Student: How does a binder cover exposed aromatic rings while also satisfying the charged and polar groups around them? That is the problem at this site on a Streptomycetaceae cold-shock protein.

The target is: MSYDNKAEGQVKWFNSEKGFGFIAQDSEPDKPLPDVFVHYSAIIVEPGKYRELVDGQRVRFLITRGQKGLQAEEVEPLSKPVQGAHHRH

The starting minibinder is: QTLRERILRRKKKAAIKEFKELVAEQLPALLKMSDAETKRVINQMVYNLIIKHLPGGTSEEFHKMDKALGKVNKKLLKKIKKKKKKLAQ

Co-folded model of the target and the binder:
């Protein structure tokens, strides 16, 4: 029985206007892991907050695999958004 | 120029062609929407086309496709906005 299958990583890039991007998983240098697709609907936010990510943001997430490849679910920001103007949803 | 780069170039051309066809097909409905709703619908078309044409694509391939379709997106939104102005006169 697995109690915690969550991965951690950094947002590689995120298009806030279209609401999708990729997360670079944390990995050992000799064991690289593939980037993981993220859609804004998978982002956990507090009520009243925008479902968005910024480049370089630390995140925790579940990985699912389907016909279209690896996808992040239940994406939890681990740091506050970096200050500066960004597009919002 | 790698084989993957050539394949990506062909997929970008195919996706751009299909995008223009979808917008043309739905133009009467798009002209009746608000500018905000038109933008949202067209952004969803772009997202759906990226997923369709790049199953299992890398982060870099998605990013390049998003940029390519984004340029066409801006041009099409400008044309639709002009047509809405004309119809409102």
């Amino acid at each position: 029985m697995s109690y915690d299958n969550k991965a951690e990583g950094q947002v590689k890039w995120f298009n806030s206007e279209k609401g999708f991007g990729f997360i670079a998983q944390d990995s050992e240098p000799d064991k690289p892991l593939p980037d993981v697709f993220v859609h804004y609907s998978a982002i956990i936010v507090e009520p009243g907050k925008y479902r968005e990510l910024v480049d370089g943001q630390r995140v925790r997430f579940l990985i699912t695999r389907g016909q279209k490849g690896l996808q992040a679910e239940e994406v939890e920001p681990l740091s506050k958004p970096v200050q500066g103007a960004h597009h919002r949803h | 120029q790698t084989l993957r780069e050539r394949i990506l170039r062909r997929k970008k051309k195919a996706a751009i062609k299909e995008f223009k066809e979808l917008v043309a097909e739905q133009l009467p409905a798009l002209l009746k929407m608000s500018d905000a709703e038109t933008k949202r619908v067209i952004n969803q078309m772009v997202y759906n086309l990226i997923i369709k044409h790049l199953p299992g694509g890398t982060s870099e391939e998605f990013h390049k496709m998003d940029k390519a379709l984004g340029k066409v997106n801006k041009k099409l939104l400008k044309k639709i906005k002009k047509k809405k102005k004309k119809l409102a006169q």

Tutor: Every structure and outcome here is predicted from modeled complexes, not measured. The target presents Trp13, Phe20, Phe22 and Phe37 on its strands, with Glu17, Lys18, Asp35 and Lys68 in loops. The binder, which carries all the edits, faces them with helices 2 and 3 and the connecting loop.

Student: Is Glu60Tyr predicted to improve on the starting design?

Tutor: No, it is a step backward. Glu60, in helix 3, has no steady target contact, yet with tyrosine the binder cannot be placed confidently. The contacts do not explain why.

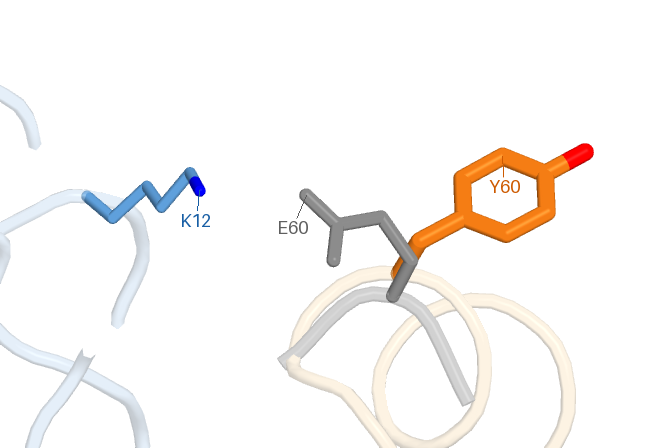
Glu60Tyr near target Lys12, with the old side chain gray, the new one orange and target residues blue. Only one of the repeated predictions is pictured each time, with dashes for its possible hydrogen bonds; the text follows the consensus of the predictions, so the two can differ.

Student: Does Lys39Tyr with Ser59Ile hurt or help predicted binding?

Tutor: It hurts badly, leaving no reliable pose. Lys39, in helix 2, forms a salt bridge with target Glu17. Ser59, in helix 3, hydrogen-bonds to target Trp13 and sits against Phe22 and Asp35. The edits remove both the charge and the hydroxyl, so either could be responsible.

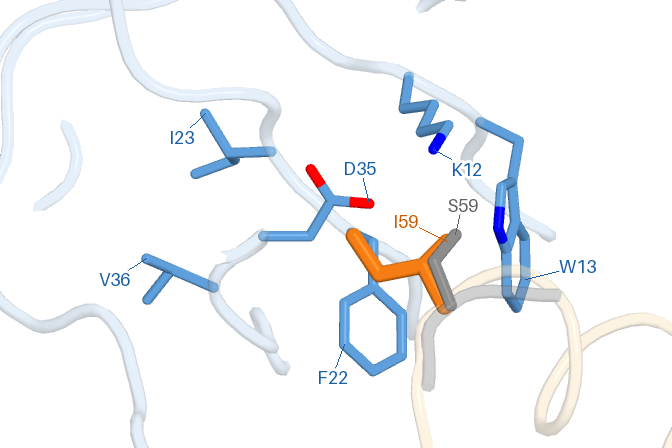
Ser59Ile, laid onto the earlier pose, with target Trp13, Phe22 and Asp35.

Student: Would switching to Ser59Thr with Phe62Leu improve our predicted hit?

Tutor: No, it is a large setback, with uncertain placement. Phe62, in helix 3, nestles among target Trp13, Phe22 and Phe37, and leucine lacks its broad ring. Threonine keeps the hydroxyl at 59 but adds a methyl group. Lost coverage or crowding might be the cause.

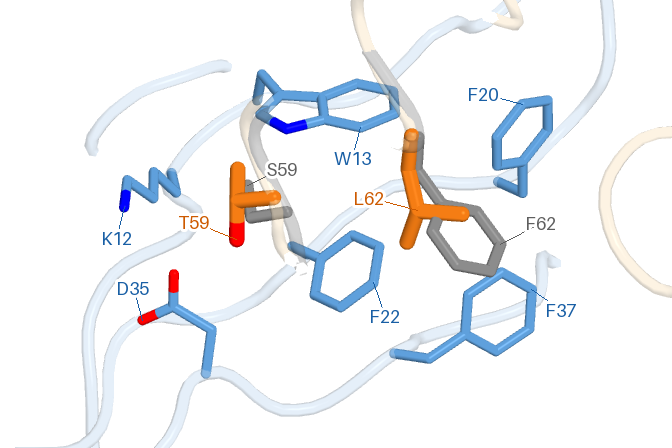
Ser59Thr and Phe62Leu, laid onto the earlier pose, with target Trp13, Phe22 and Phe37.

Student: Is Asp66Asn a predicted improvement on the current lead?

Tutor: No, it is a long step backward. Asp66, in helix 3, hydrogen-bonds to target Asn15, pairs with Lys18 and touches Phe20. Asparagine is similar in shape but neutral, and no dependable pose remains, which suggests the negative charge matters.

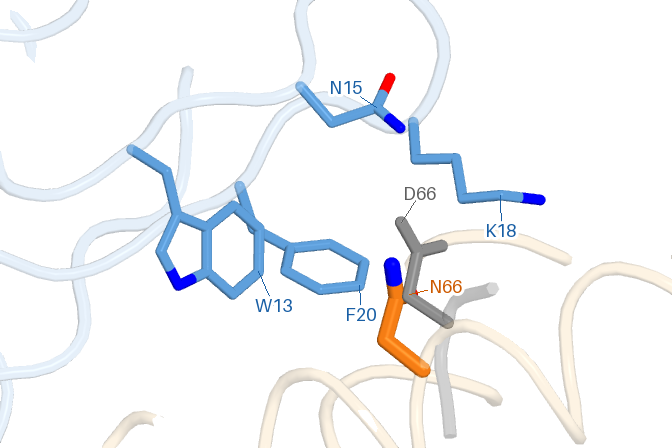
Asp66Asn with target Trp13, Asn15, Lys18 and Phe20.

Student: Does Ser59Phe help or hurt in the model?

Tutor: It hurts greatly, and the complex becomes uncertain. Another ring might seem suited to this aromatic surface, but phenylalanine loses the hydroxyl and probably overfills the space beside target Trp13, Phe22 and Asp35.

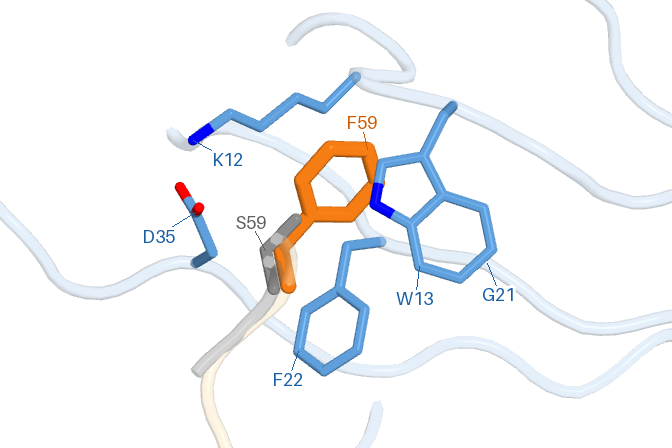
Ser59Phe, laid onto the earlier pose, with target Trp13, Phe22 and Asp35.

Student: Would taking Val46Pro, Glu60Arg and Asp66Gln together improve predicted binding?

Tutor: No, that is a major setback, without a trustworthy pose. Val46 rests against target Lys18 from helix 2, which proline could kink. Glutamine removes the charge at 66, and arginine reverses it at 60. Their effects cannot be separated.

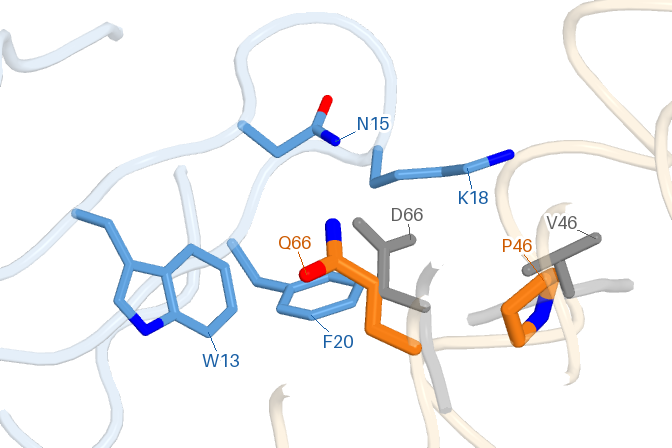
Asp66Gln and Val46Pro with target Asn15, Lys18 and Phe20.

Student: Is Tyr47His expected to beat the current lead?

Tutor: No, it falls far behind. Tyr47, in helix 2, lies against target Phe20, Phe37 and His39. With histidine no clear pose emerges, perhaps because the smaller, more polar ring covers that patch poorly.

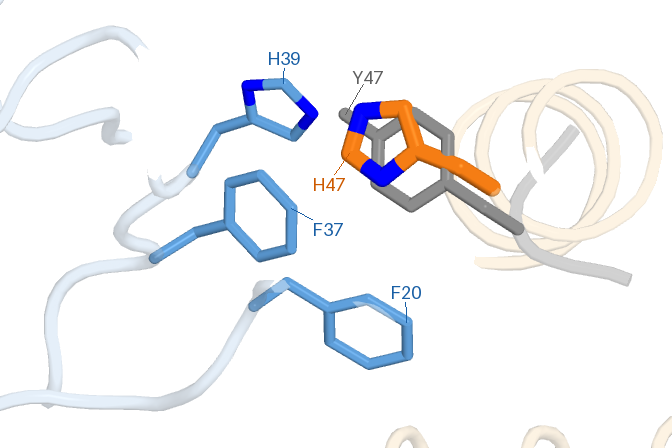
Tyr47His with target Phe20, Phe37 and His39.

Student: Do Phe62His and Asn73Ser together hurt or help the prediction?

Tutor: They hurt severely, leaving placement in doubt. Asn73, in helix 3, only grazes target Lys18, whereas Phe62 sits amid the target's rings. A polar ring at 62 is the likelier culprit, though it is not tested alone.

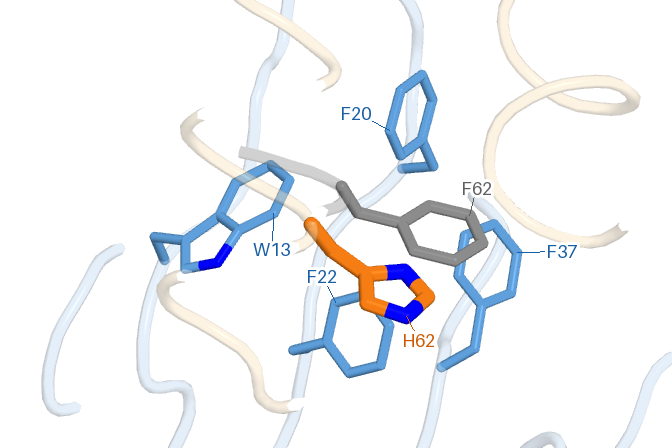
Phe62His with target Trp13, Phe20, Phe22 and Phe37.

Student: Would swapping in Val46Glu with His63Arg improve our modeled hit?

Tutor: Yes, it is an improvement and becomes the current lead. Glu46 keeps valine's packing against target Lys18 and adds a salt bridge, although binder Asp66 loses its own bridge to that lysine. Arg63, in helix 3, lies against target Trp13 as histidine does. Arginine's flat, charged end suits an aromatic face, so either edit could contribute.

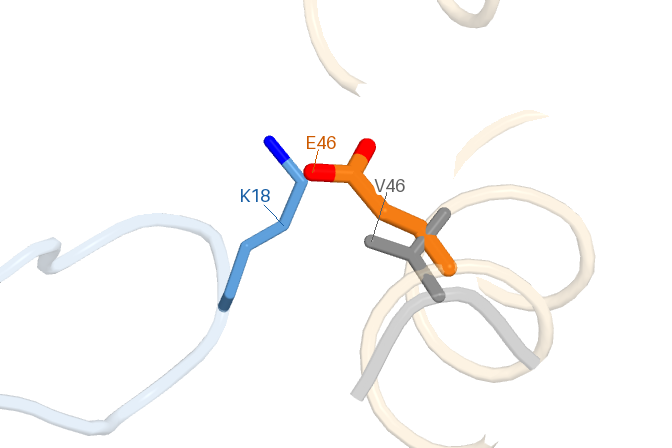
Val46Glu with target Lys18.

Student: Is Glu37Ala with Lys83Leu predicted to be an improvement?

Tutor: No, it is roughly equal, so the lead stays. These positions, in helices 2 and 3 respectively, make no lasting target contact before or after.

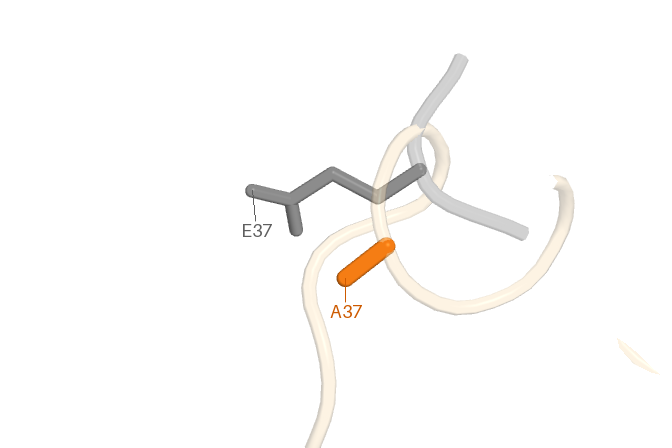
Glu37Ala, with no target residue close enough to draw.

Student: Does Glu46Leu with Ser59Asp help or hurt computed binding?

Tutor: It hurts heavily, and no convincing pose survives. Leucine cannot form the salt bridge with target Lys18, while aspartate would bring negative charge beside target Asp35. The similarly nonpolar valine is tolerated at 46, so suspicion leans toward 59.

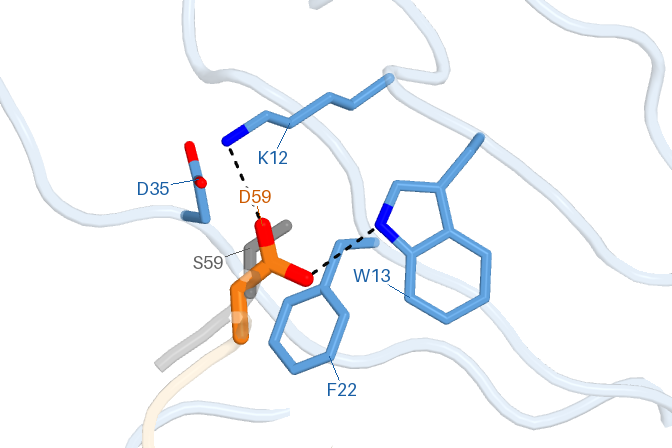
Ser59Asp with target Lys12, Trp13, Phe22 and Asp35.

Student: Would adopting Phe62Tyr improve the predicted hit?

Tutor: No, it is a lateral change and is not kept. Tyrosine still meets target Trp13, Phe22 and Phe37. The shared six-membered ring seems to do the work, with no evident benefit from the hydroxyl.

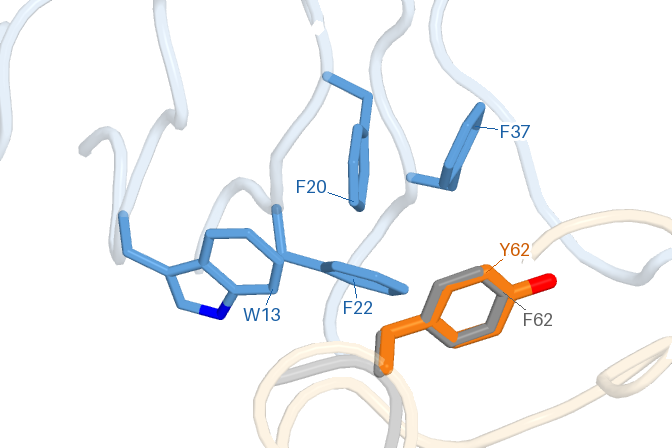
Phe62Tyr with target Trp13, Phe20, Phe22 and Phe37.

Student: Does the model make Asn73Gln an improvement on the current lead?

Tutor: Yes, and it is carried forward. Glutamine, like asparagine, only brushes target Lys18, but other contacts shift. Binder Asn43 gains a hydrogen bond to target Glu17's backbone, and binder Asp66 gains packing and a backbone hydrogen bond with Lys18. Binder Gly56 loses its backbone bond to target Lys68. The benefit may be indirect.

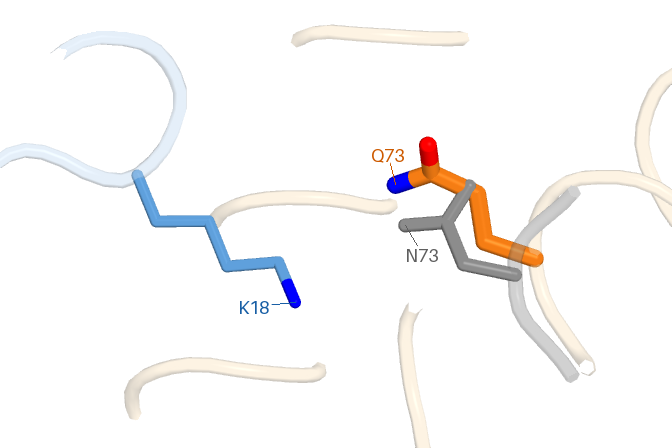
Asn73Gln with target Lys18.

Student: Do Lys39Gln and Gly70Asp together hurt or help predicted binding?

Tutor: They hurt. Gly70, in helix 3, scarcely reaches target Lys18; aspartate forms a salt bridge with it but also approaches the like-charged Glu17. Meanwhile, Gln39 gives up the bridge to Glu17. That loss and the repulsion may outweigh the new pairing.

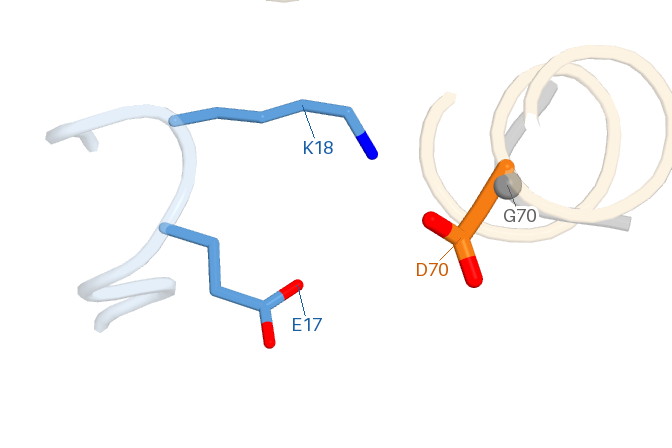
Gly70Asp with target Glu17 and Lys18.

Student: Would moving to Tyr47Leu with Asp66Tyr improve the prediction?

Tutor: No, it is a severe setback, with no settled pose. Leucine removes the ring lying on target Phe20, Phe37 and His39. Tyrosine puts neutral bulk where Asp66 bonds to target Asn15 and, in this lead, again pairs with Lys18. Both are plausible causes.

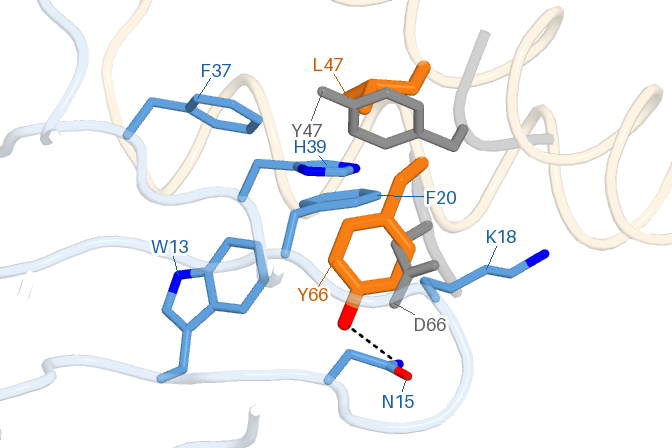
Asp66Tyr and Tyr47Leu with target Asn15, Lys18, Phe20, Phe37 and His39.

Student: Is the Ile50Asn, Ile51Asn and Phe62Tyr variant a predicted improvement?

Tutor: No, it is a big step backward, and its placement is unreliable. From helix 2, Ile50 covers target Phe20, while Ile51 contacts Phe37 and Lys68. Since Phe62Tyr alone is neutral in an earlier lead, replacing these greasy side chains with polar amides probably does the damage.

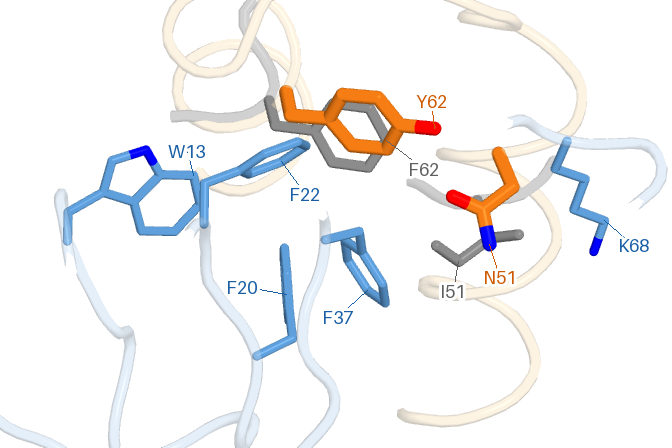
Phe62Tyr and Ile51Asn with target Trp13, Phe20, Phe22, Phe37 and Lys68.

Student: Do Ile42Met, His53Lys and Gly70Asp together help or hurt in the model?

Tutor: They help, giving a new lead. Asp70 pairs with target Lys18, this time with binder Lys39 retained. Positions 42 and 53, in helix 2, have no steady target contact before or after. Binder Gly56 regains its bond to target Lys68, while Asn43 loses its bond to Glu17 and Asp66 its packing on Lys18. The new salt bridge is an appealing explanation, but no variant isolates it.

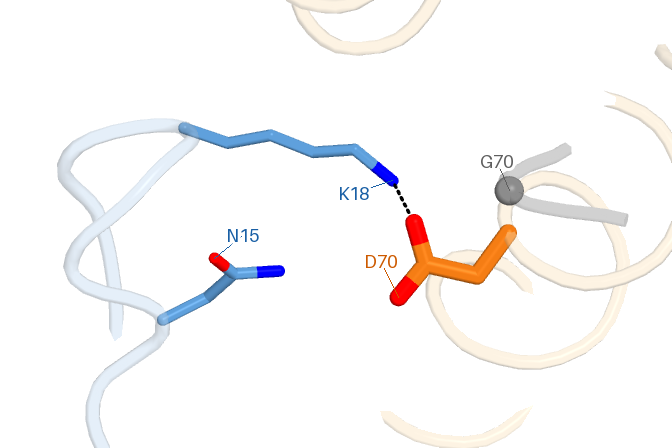
Gly70Asp with target Asn15 and Lys18.

Student: Would replacing the lead with the Thr58Met variant improve predicted binding?

Tutor: No, it is a setback. Either residue in this loop position only skims target Phe22. Binder Ile51 and Ser59 even gain backbone hydrogen bonds, with target Lys68 and Trp13 respectively, so the contacts do not account for the decline.

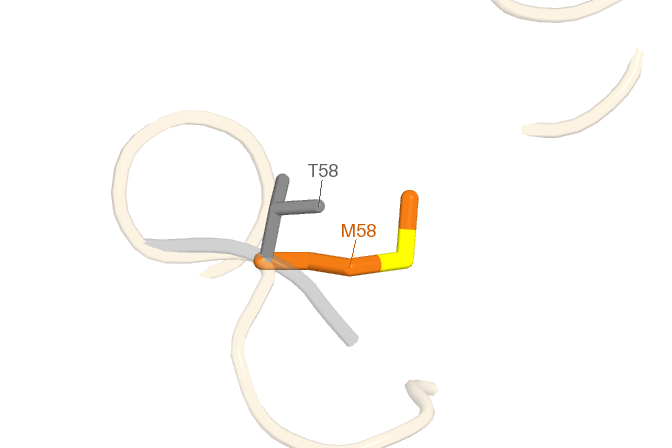
Thr58Met, with no target residue close enough to draw.

Student: Is Phe62His with Leu69Asn expected to improve on the current lead?

Tutor: No, it is far worse, with no credible pose. Histidine again replaces the ring that meets target Trp13, Phe22, Phe37 and, in this lead, Phe20. Leu69, in helix 3, hardly contacts target Lys18. The repeat strengthens the case against histidine, although asparagine could also weaken the helix.

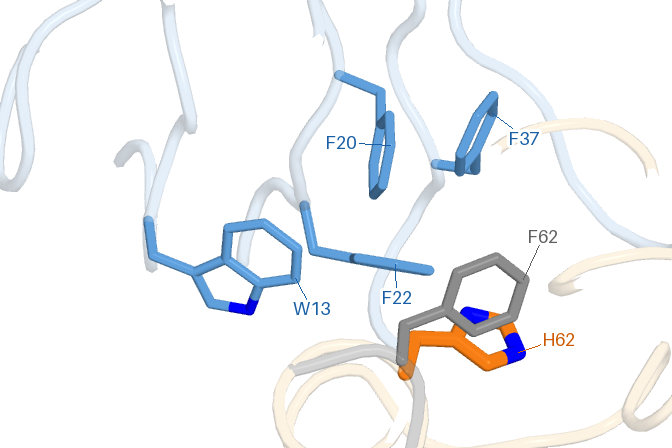
Phe62His with target Trp13, Phe20, Phe22 and Phe37.

Student: Which design comes out best overall?

Tutor: The one carrying Ile42Met, Val46Glu, His53Lys, His63Arg, Gly70Asp and Asn73Gln. It is predicted to bind far better than the start, with a confidently modeled interface.

Its sequence is: QTLRERILRRKKKAAIKEFKELVAEQLPALLKMSDAETKRVMNQMEYNLIIKKLPGGTSEEFRKMDKALDKVQKKLLKKIKKKKKKLAQ

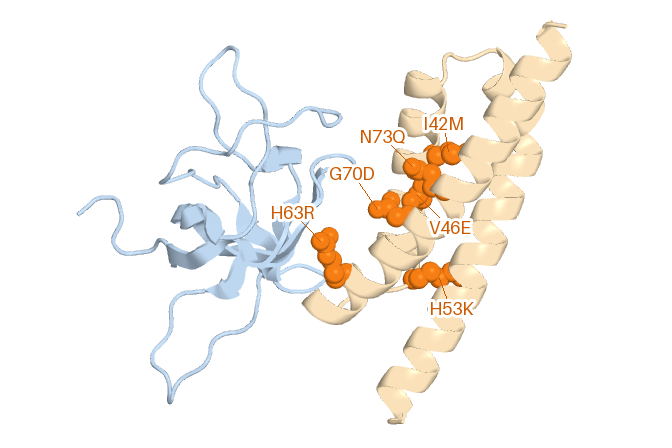
The final complex, with the target pale blue, the binder pale orange and side chains that differ from the start as orange spheres.

Student: What does this target want from a binder?

Tutor: The predictions favor a nonpolar center over the target's rings: phenylalanine or tyrosine at binder position 62, tyrosine at 47, and isoleucines at 50 and 51. Beside target Trp13, they favor a small hydrogen-bonding serine at 59, and the best design lays Arg63 against that ring.

At the rim, they favor complementary charges. Binder Asp66 serves target Asn15 and Lys18, Glu46 and Asp70 also pair with Lys18, and Lys39 pairs with Glu17. Support is firmest for Asp66, since the others change only in combinations. Glutamine is preferred to asparagine at 73, apparently indirectly.

They argue against enlarging Ser59, neutralizing Asp66, or putting smaller or more polar side chains on the aromatic patch. Even positions with little target contact, such as 58 and 60, cannot be assumed free to change.